Nanobody design against the RelE toxin of Candidatus Woesebacteria

The starting design is a 117-residue nanobody (VHH) modelled with all three CDR loops against the addiction module toxin RelE. The target sequence may represent a single domain of that protein.

Target: MEVVVTPQAKKQIKKLSKVTQILIVEKLKKLELGILVNFQKLSGYKGAFRVRVGNYRIVYRLLKGKAYVVLVGHRKEIYLLLRKLLG

Starting nanobody: QVQLQESGGGLVQAGGSLRLSCAASGSVSGINRMGWYRQAPGKQRELVAVIHKTTTYYADSVKGRFTISRDNAKNTVYLQMDSLRPEDTAVYYCNALNFGEEFKNYWGQGTQVTVSS

Structure prediction before any mutation:
Amino acid sequence: MEVVVTPQAKKQIKKLSKVTQILIVEKLKKLELGILVNFQKLSGYKGAFRVRVGNYRIVYRLLKGKAYVVLVGHRKEIYLLLRKLLG
Amino acid sequence: QVQLQESGGGLVQAGGSLRLSCAASGSVSGINRMGWYRQAPGKQRELVAVIHKTTTYYADSVKGRFTISRDNAKNTVYLQMDSLRPEDTAVYYCNALNFGEEFKNYWGQGTQVTVSS
Repeated sequence: MEVVVTPQAKKQIKKLSKVTQILIVEKLKKLELGILVNFQKLSGYKGAFRVRVGNYRIVYRLLKGKAYVVLVGHRKEIYLLLRKLLG
Repeated sequence: QVQLQESGGGLVQAGGSLRLSCAASGSVSGINRMGWYRQAPGKQRELVAVIHKTTTYYADSVKGRFTISRDNAKNTVYLQMDSLRPEDTAVYYCNALNFGEEFKNYWGQGTQVTVSS
């Protein structure tokens, strides 16, 4: 599956430590292969998912067989960012 | 509707080899990724290997011993299992994943692999 990282999510990833960036990239490679570990469908947001990477979360949306990574952030911040982005 | 049929399981001595096959039929145009999982008695089903296009992934426990391949013309995925160990004993399940249906999974009924010491 093609995985597309939005400009916002790219900026969010770049702010993280190098170790965390590596772990996120590894998780995105698994998502590309449809290996869905530690994922949860977001209630109330059609086609949206949250994936856990340690203390961080990746939020992506499925559209036409592609995954769009829209948010990456710490577990303590991700719900605020999610409400701001998706309502 | 996708149907998956595994074959090639059986009894083999440690150090031996088996080749598993899984043929997909039905509405196969929606299948993107195929793979193999296994479940030993009393354990959870675990990923063994997946393939999408030419990209592959293997569980650490099987790297270098197992090889996944796919024949798209036949809608068939293969698992070549070499240097088999008793801990590889499990029911092996074929899996197909449709990315367009929010990762809808299709499963075969499984084929038993038993590796004797």

Numbering is sequential along each chain and follows no antibody scheme. All structures and outcomes here are computed predictions, not measurements, and real binding may differ.

In CDR1, R33 rests against target L33 and hydrogen bonds to the backbone of target G34. In CDR2, V50, T55 and Y57 cover a patch formed by target K30, L33 and I35, while H52 hydrogen bonds to the backbone of target M1. In CDR3, L97 and F99 lie against target G34, with F99 also reaching M1. Binder F103 sits among target M1, L36, Y60 and L62, and binder E102 touches target L62 and forms a salt bridge with K41.

Substitutions are always in the nanobody, and each variant is built from and compared with the incumbent, the best design so far.

1. H52R+K104Y ranks worse than the starting design. The histidine that bonds to the backbone of target M1 becomes a longer, positively charged arginine, and a CDR3 lysine with no steady target contact becomes aromatic. The variant cannot be placed reliably on the target, and the two effects cannot be separated. The starting design is kept.

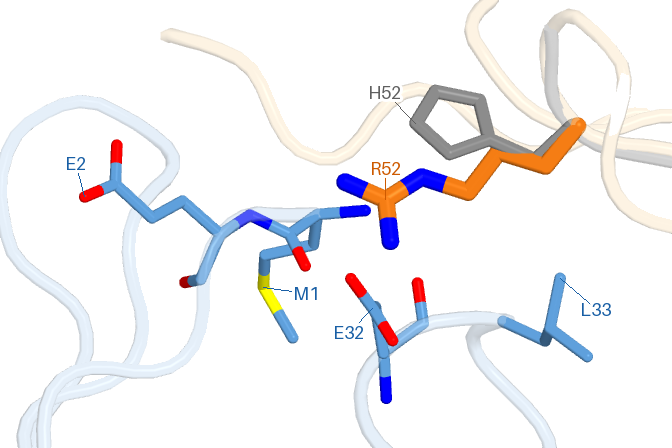
H52R overlaid on the incumbent's pose near target M1, E2, E32 and L33, with the old side chain gray, the new one orange and target residues blue. In every panel, a dashed line is a polar contact in that particular model; some don't hold up in repeat predictions, and the text doesn't count them.

2. Y57W+G100Y is predicted to stabilize the complex. In CDR2, tryptophan keeps the tyrosine's contact with target I35 but gives up K30, and framework residue L47 now also meets I35. In CDR3, a glycine that only grazes target G65 becomes a tyrosine lying against K64 and G65. Covering that loop with a broad ring plausibly helps, though neither substitution is tested alone. This variant becomes the incumbent.

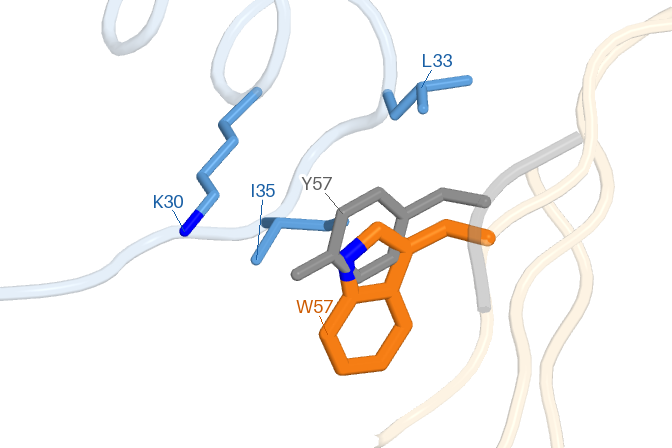
Y57W with target K30, L33 and I35.

3. With R33T+T55L, the modelled interaction gets much weaker. Both original residues touch target L33, and the arginine also bonds to the G34 backbone. Threonine probably lacks the reach for that bond, while leucine adds bulk in CDR2 and removes a hydroxyl. No dependable pose emerges to show which matters, and both are dropped.

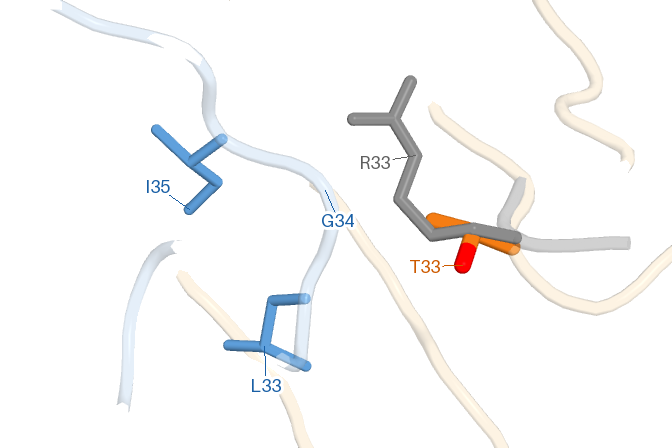
R33T superimposed on the incumbent's pose beside target L33, G34 and I35.

4. F103L is predicted to be beneficial. The smaller CDR3 side chain still meets target M1, L36 and L62 but no longer reaches Y60, and binder E102 loses its contact with target L62. Leucine may fit this hydrophobic patch more easily than a rigid ring, but the contacts themselves do not explain the gain. F103L is carried forward.

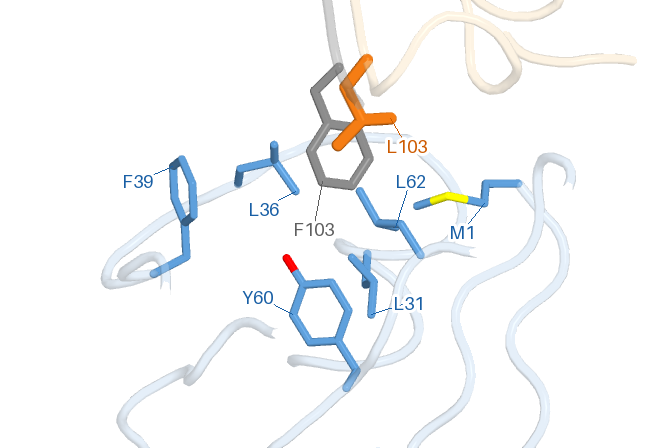
F103L among target M1, L31, L36, F39, Y60 and L62.

5. L103R+N105D ranks far worse. It puts a charge where leucine lies against target M1, L36 and L62, and adds an acid at a CDR3 position with no steady contact. Burying a charge is generally costly, but without a reliable pose the loss cannot be assigned to either substitution. The incumbent stands.

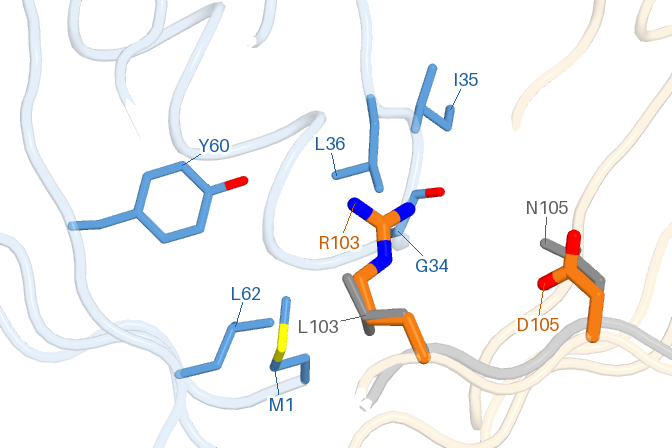
L103R and N105D overlaid on the incumbent's pose, with target M1, G34, I35, L36, Y60 and L62.

6. N32D+H52R+W57Y+L103R makes the modelled interaction stronger. In CDR1, position 32 goes from no steady contact to a hydrogen bond with the backbone of target M1, the role H52 had. R52 instead lies against target M1 and E32, forming a salt bridge with the glutamate. The restored Y57 regains target K30 alongside I35, while R103 leaves the hydrophobic patch and only brushes target G34.

Nearby, binder R33 moves its hydrogen bond from the backbone of target G34 to that of L33. Binder V50 gains contact with target L33, T55 bonds to target E32, and L97 loses target G34. H52R and L103R each appeared in an earlier unfavorable pair, so their effects seem to depend on the accompanying residues. All four substitutions enter the incumbent, with no single one isolated as the cause.

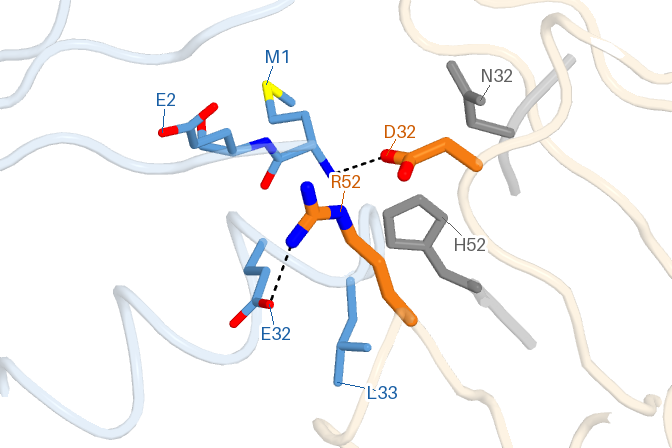
H52R and N32D beside target M1, E2, E32 and L33.

7. Y57H+F99D+Y100Q+R103K is predicted to be strongly deleterious. Smaller, more polar residues replace the rings lying on target K30 and I35 (Y57), M1 and G34 (F99), and K64 and G65 (Y100). The exchange at 103 preserves charge at a marginal contact. Lost nonpolar surface is a likely cause, although no trustworthy pose is available to confirm it. None is retained.

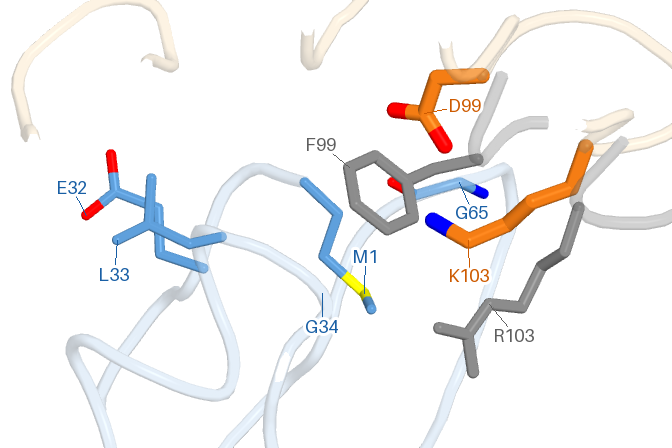
R103K and F99D superimposed on the incumbent's pose, with target M1, E32, L33, G34 and G65.

8. R33L+V50N is predicted to destabilize the complex severely. Leucine cannot make the arginine's side-chain hydrogen bond to the backbone of target L33, and asparagine puts a polar amide where valine meets target L33 and I35. Either could disrupt this patch. The variant finds no convincing placement and is discarded.

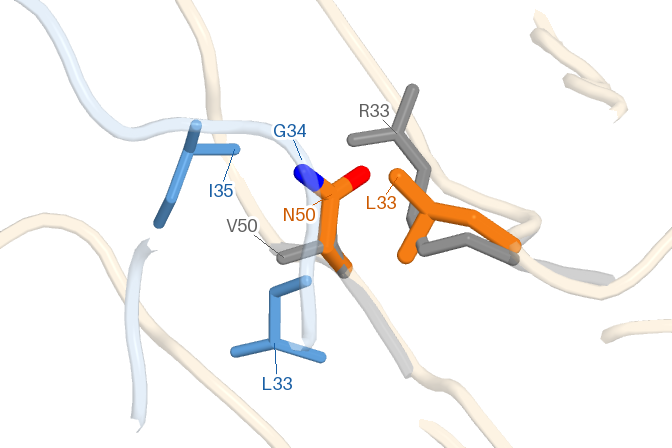
R33L and V50N overlaid on the incumbent's pose near target L33, G34 and I35.

9. T55N+E101P ranks better. Like the threonine, N55 lies along target K29, E32 and L33 and hydrogen bonds to E32, but it adds a bond to the K29 backbone. An amide can both donate and accept hydrogen bonds, which seems to suit this stretch of helix. Position 101 has no steady contact before or after, though proline might help by stiffening CDR3. The pair is carried forward, with the credit unresolved.

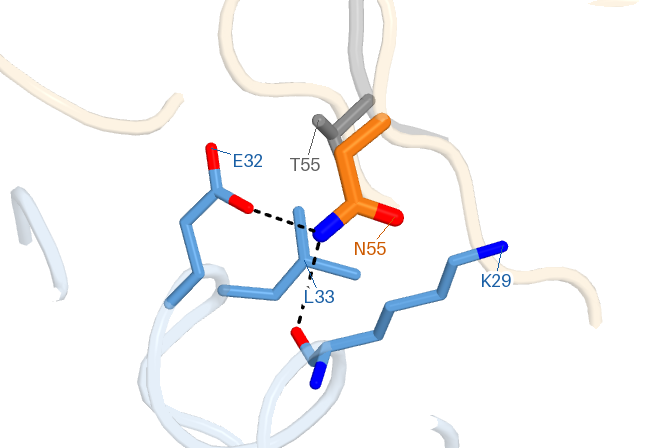
T55N against target K29, E32 and L33.

10. The modelled interaction gets far weaker with D32Y+Y57K+F99K+Y100I. The aspartate that bonds to the backbone of target M1 gives way to a bulky ring, and the aromatics at 57, 99 and 100 are all removed. Lysine at 57 may also be repelled by target K30. With no reliable pose these remain inferences, and the incumbent is unchanged.

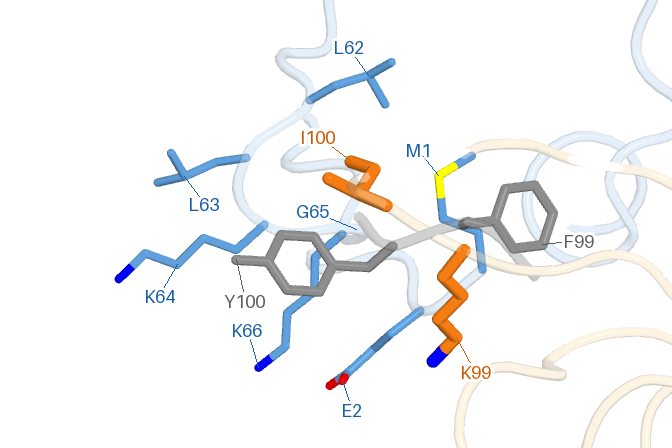
F99K and Y100I superimposed on the incumbent's pose, with target M1, E2 and L62 through K66.

11. D32S+R52P ranks much worse. In the incumbent, D32 bonds to the backbone of target M1, and R52 lies against target M1, E2 and E32, pairing with the E32 charge. The variant adopts a different pose, in which serine only skims target K29, E32 and L33, and proline scarcely reaches L33. Losing these polar anchors, or distorting CDR2 with proline, could explain the shift. Neither substitution is kept.

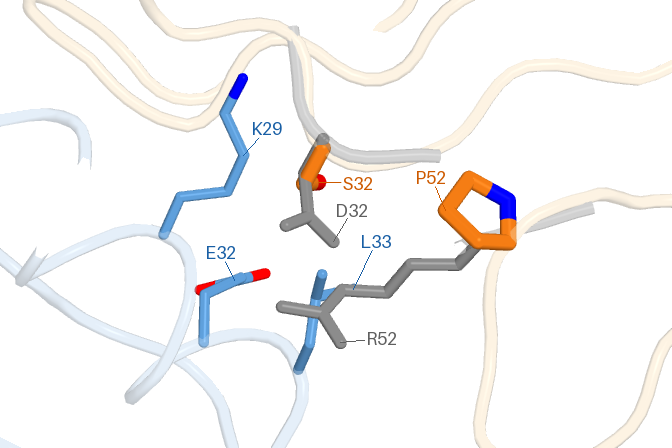
R52P and D32S with target K29, E32 and L33, the old binder being laid onto the new pose.

12. Y100M is predicted to be deleterious. Methionine still lies against target K64 and G65, but neighboring binder F99 loses its contact with target G34. A flat, rigid ring may cover this loop and support CDR3 better than a flexible chain does. Tyrosine stays.

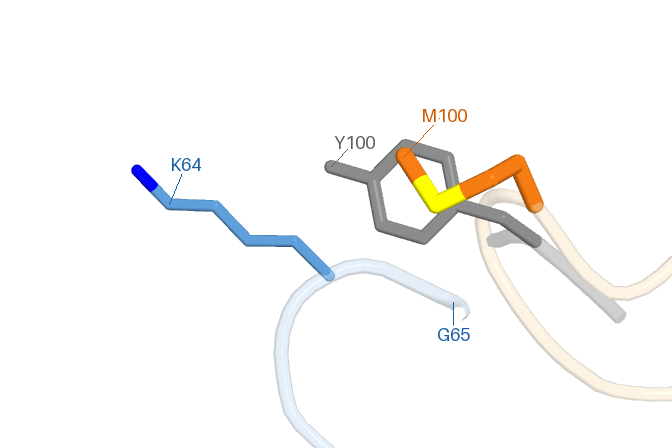
Y100M beside target K64 and G65.

13. D32T is predicted to be roughly neutral. Threonine makes no steady contact, so the hydrogen bond to the backbone of target M1 disappears, and binder R52 also stops touching M1. These contacts therefore appear to contribute little overall. The incumbent keeps its aspartate.

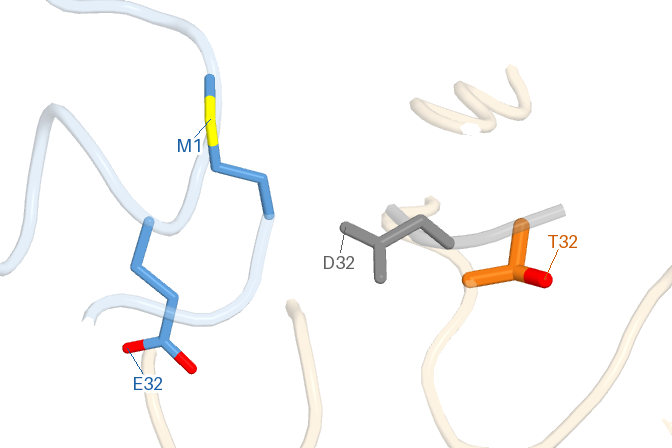
D32T near target M1 and E32.

14. With Y57Q, the design ranks far worse and no longer settles into a reliable pose. Tyrosine spans target K30 and I35, and glutamine offers much less nonpolar surface to either. Since tryptophan was accommodated earlier, a large aromatic ring seems to be what this position needs. Y57 is retained.

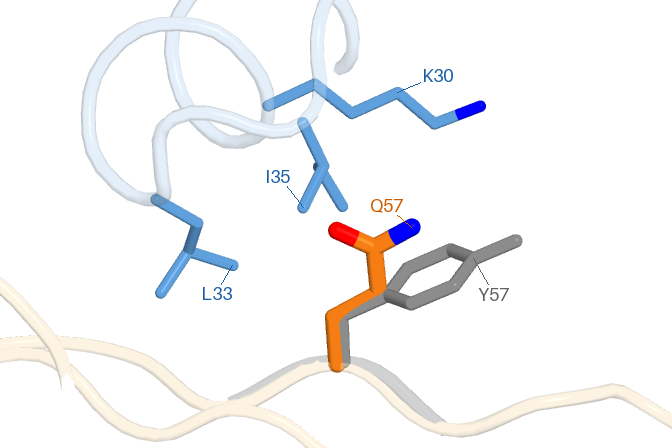
Y57Q overlaid on the incumbent's pose, with target K30, L33 and I35.

15. R52Y is predicted to destabilize the complex greatly. Tyrosine still touches target M1 and E32, but the salt bridge to E32 and the contact with E2 are gone. Binder D32 also loses its bond to the target M1 backbone. As that bond appeared dispensable in variant 13, the missing positive charge beside the target's glutamates is the likelier cause. Arginine remains.

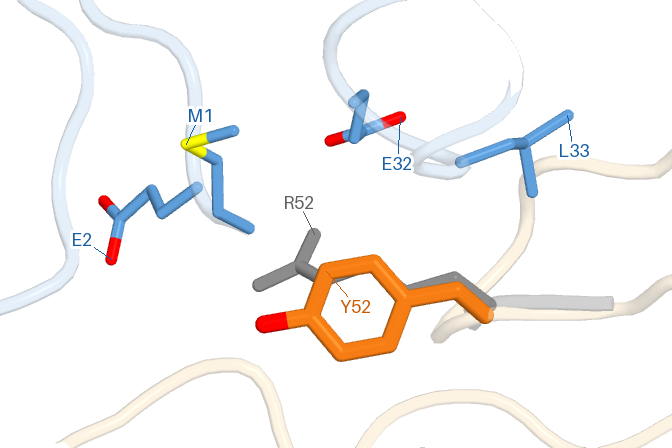
R52Y with target M1, E2, E32 and L33.

16. R33E+I51V leaves the modelled interaction much weaker. Glutamate reverses the charge at 33 and cannot donate the arginine's hydrogen bond to the backbone of target L33. Valine trims a CDR2 residue that hardly touches that leucine. R33E is the more plausible cause, but it is not isolated and the pose is unresolved. The incumbent holds.

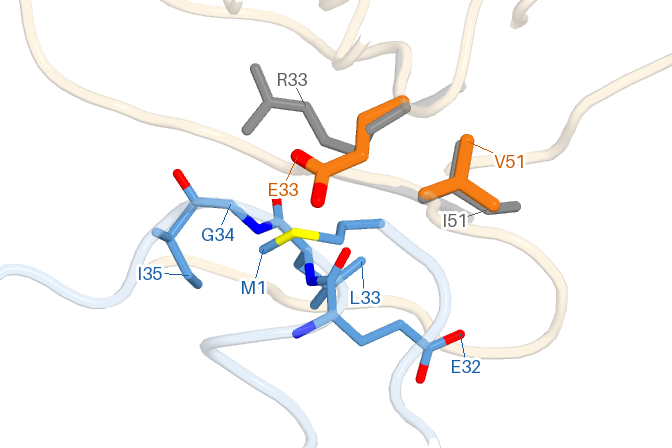
R33E and I51V superimposed on the incumbent's pose, with target M1 and E32 through I35.

The best design overall is variant 9, which carries N32D+H52R+T55N+G100Y+E101P+F103R relative to the start. It ranks far better than the starting design, and its interface is predicted with confidence. In its final model, binder R103 also hydrogen bonds to the backbone of target G34.

Final nanobody: QVQLQESGGGLVQAGGSLRLSCAASGSVSGIDRMGWYRQAPGKQRELVAVIRKTNTYYADSVKGRFTISRDNAKNTVYLQMDSLRPEDTAVYYCNALNFYPERKNYWGQGTQVTVSS

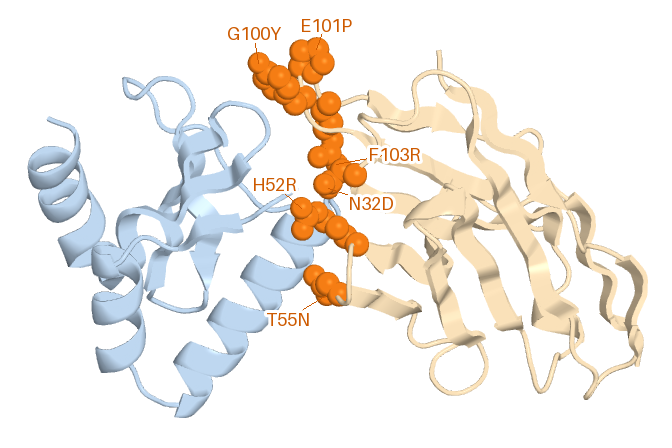
The whole final complex, with the target pale blue, the binder pale orange and side chains that differ from the start as orange spheres.

The predictions favor a binder that covers the target's K29 to I35 stretch, its N-terminus and its K64–G65 loop. Single substitutions give the clearest guidance: arginine at binder position 52 to pair with target E32, a large aromatic at 57 over target I35 and K30, and tyrosine over methionine at 100 against target K64 and G65.

Evidence from combined substitutions is less direct. It favors keeping binder R33 to bond with the target backbone, nonpolar V50 against target L33 and I35, and F99 against target M1 and G34, with asparagine at 55 for hydrogen bonds along the helix. Position 32 accepts aspartate or threonine, and position 103 can do without a ring, although arginine there is favorable only in some combinations. The changes to avoid, according to the predictions, are removing the arginines at 33 or 52 and replacing the aromatics at 57, 99 or 100 with small polar or charged side chains.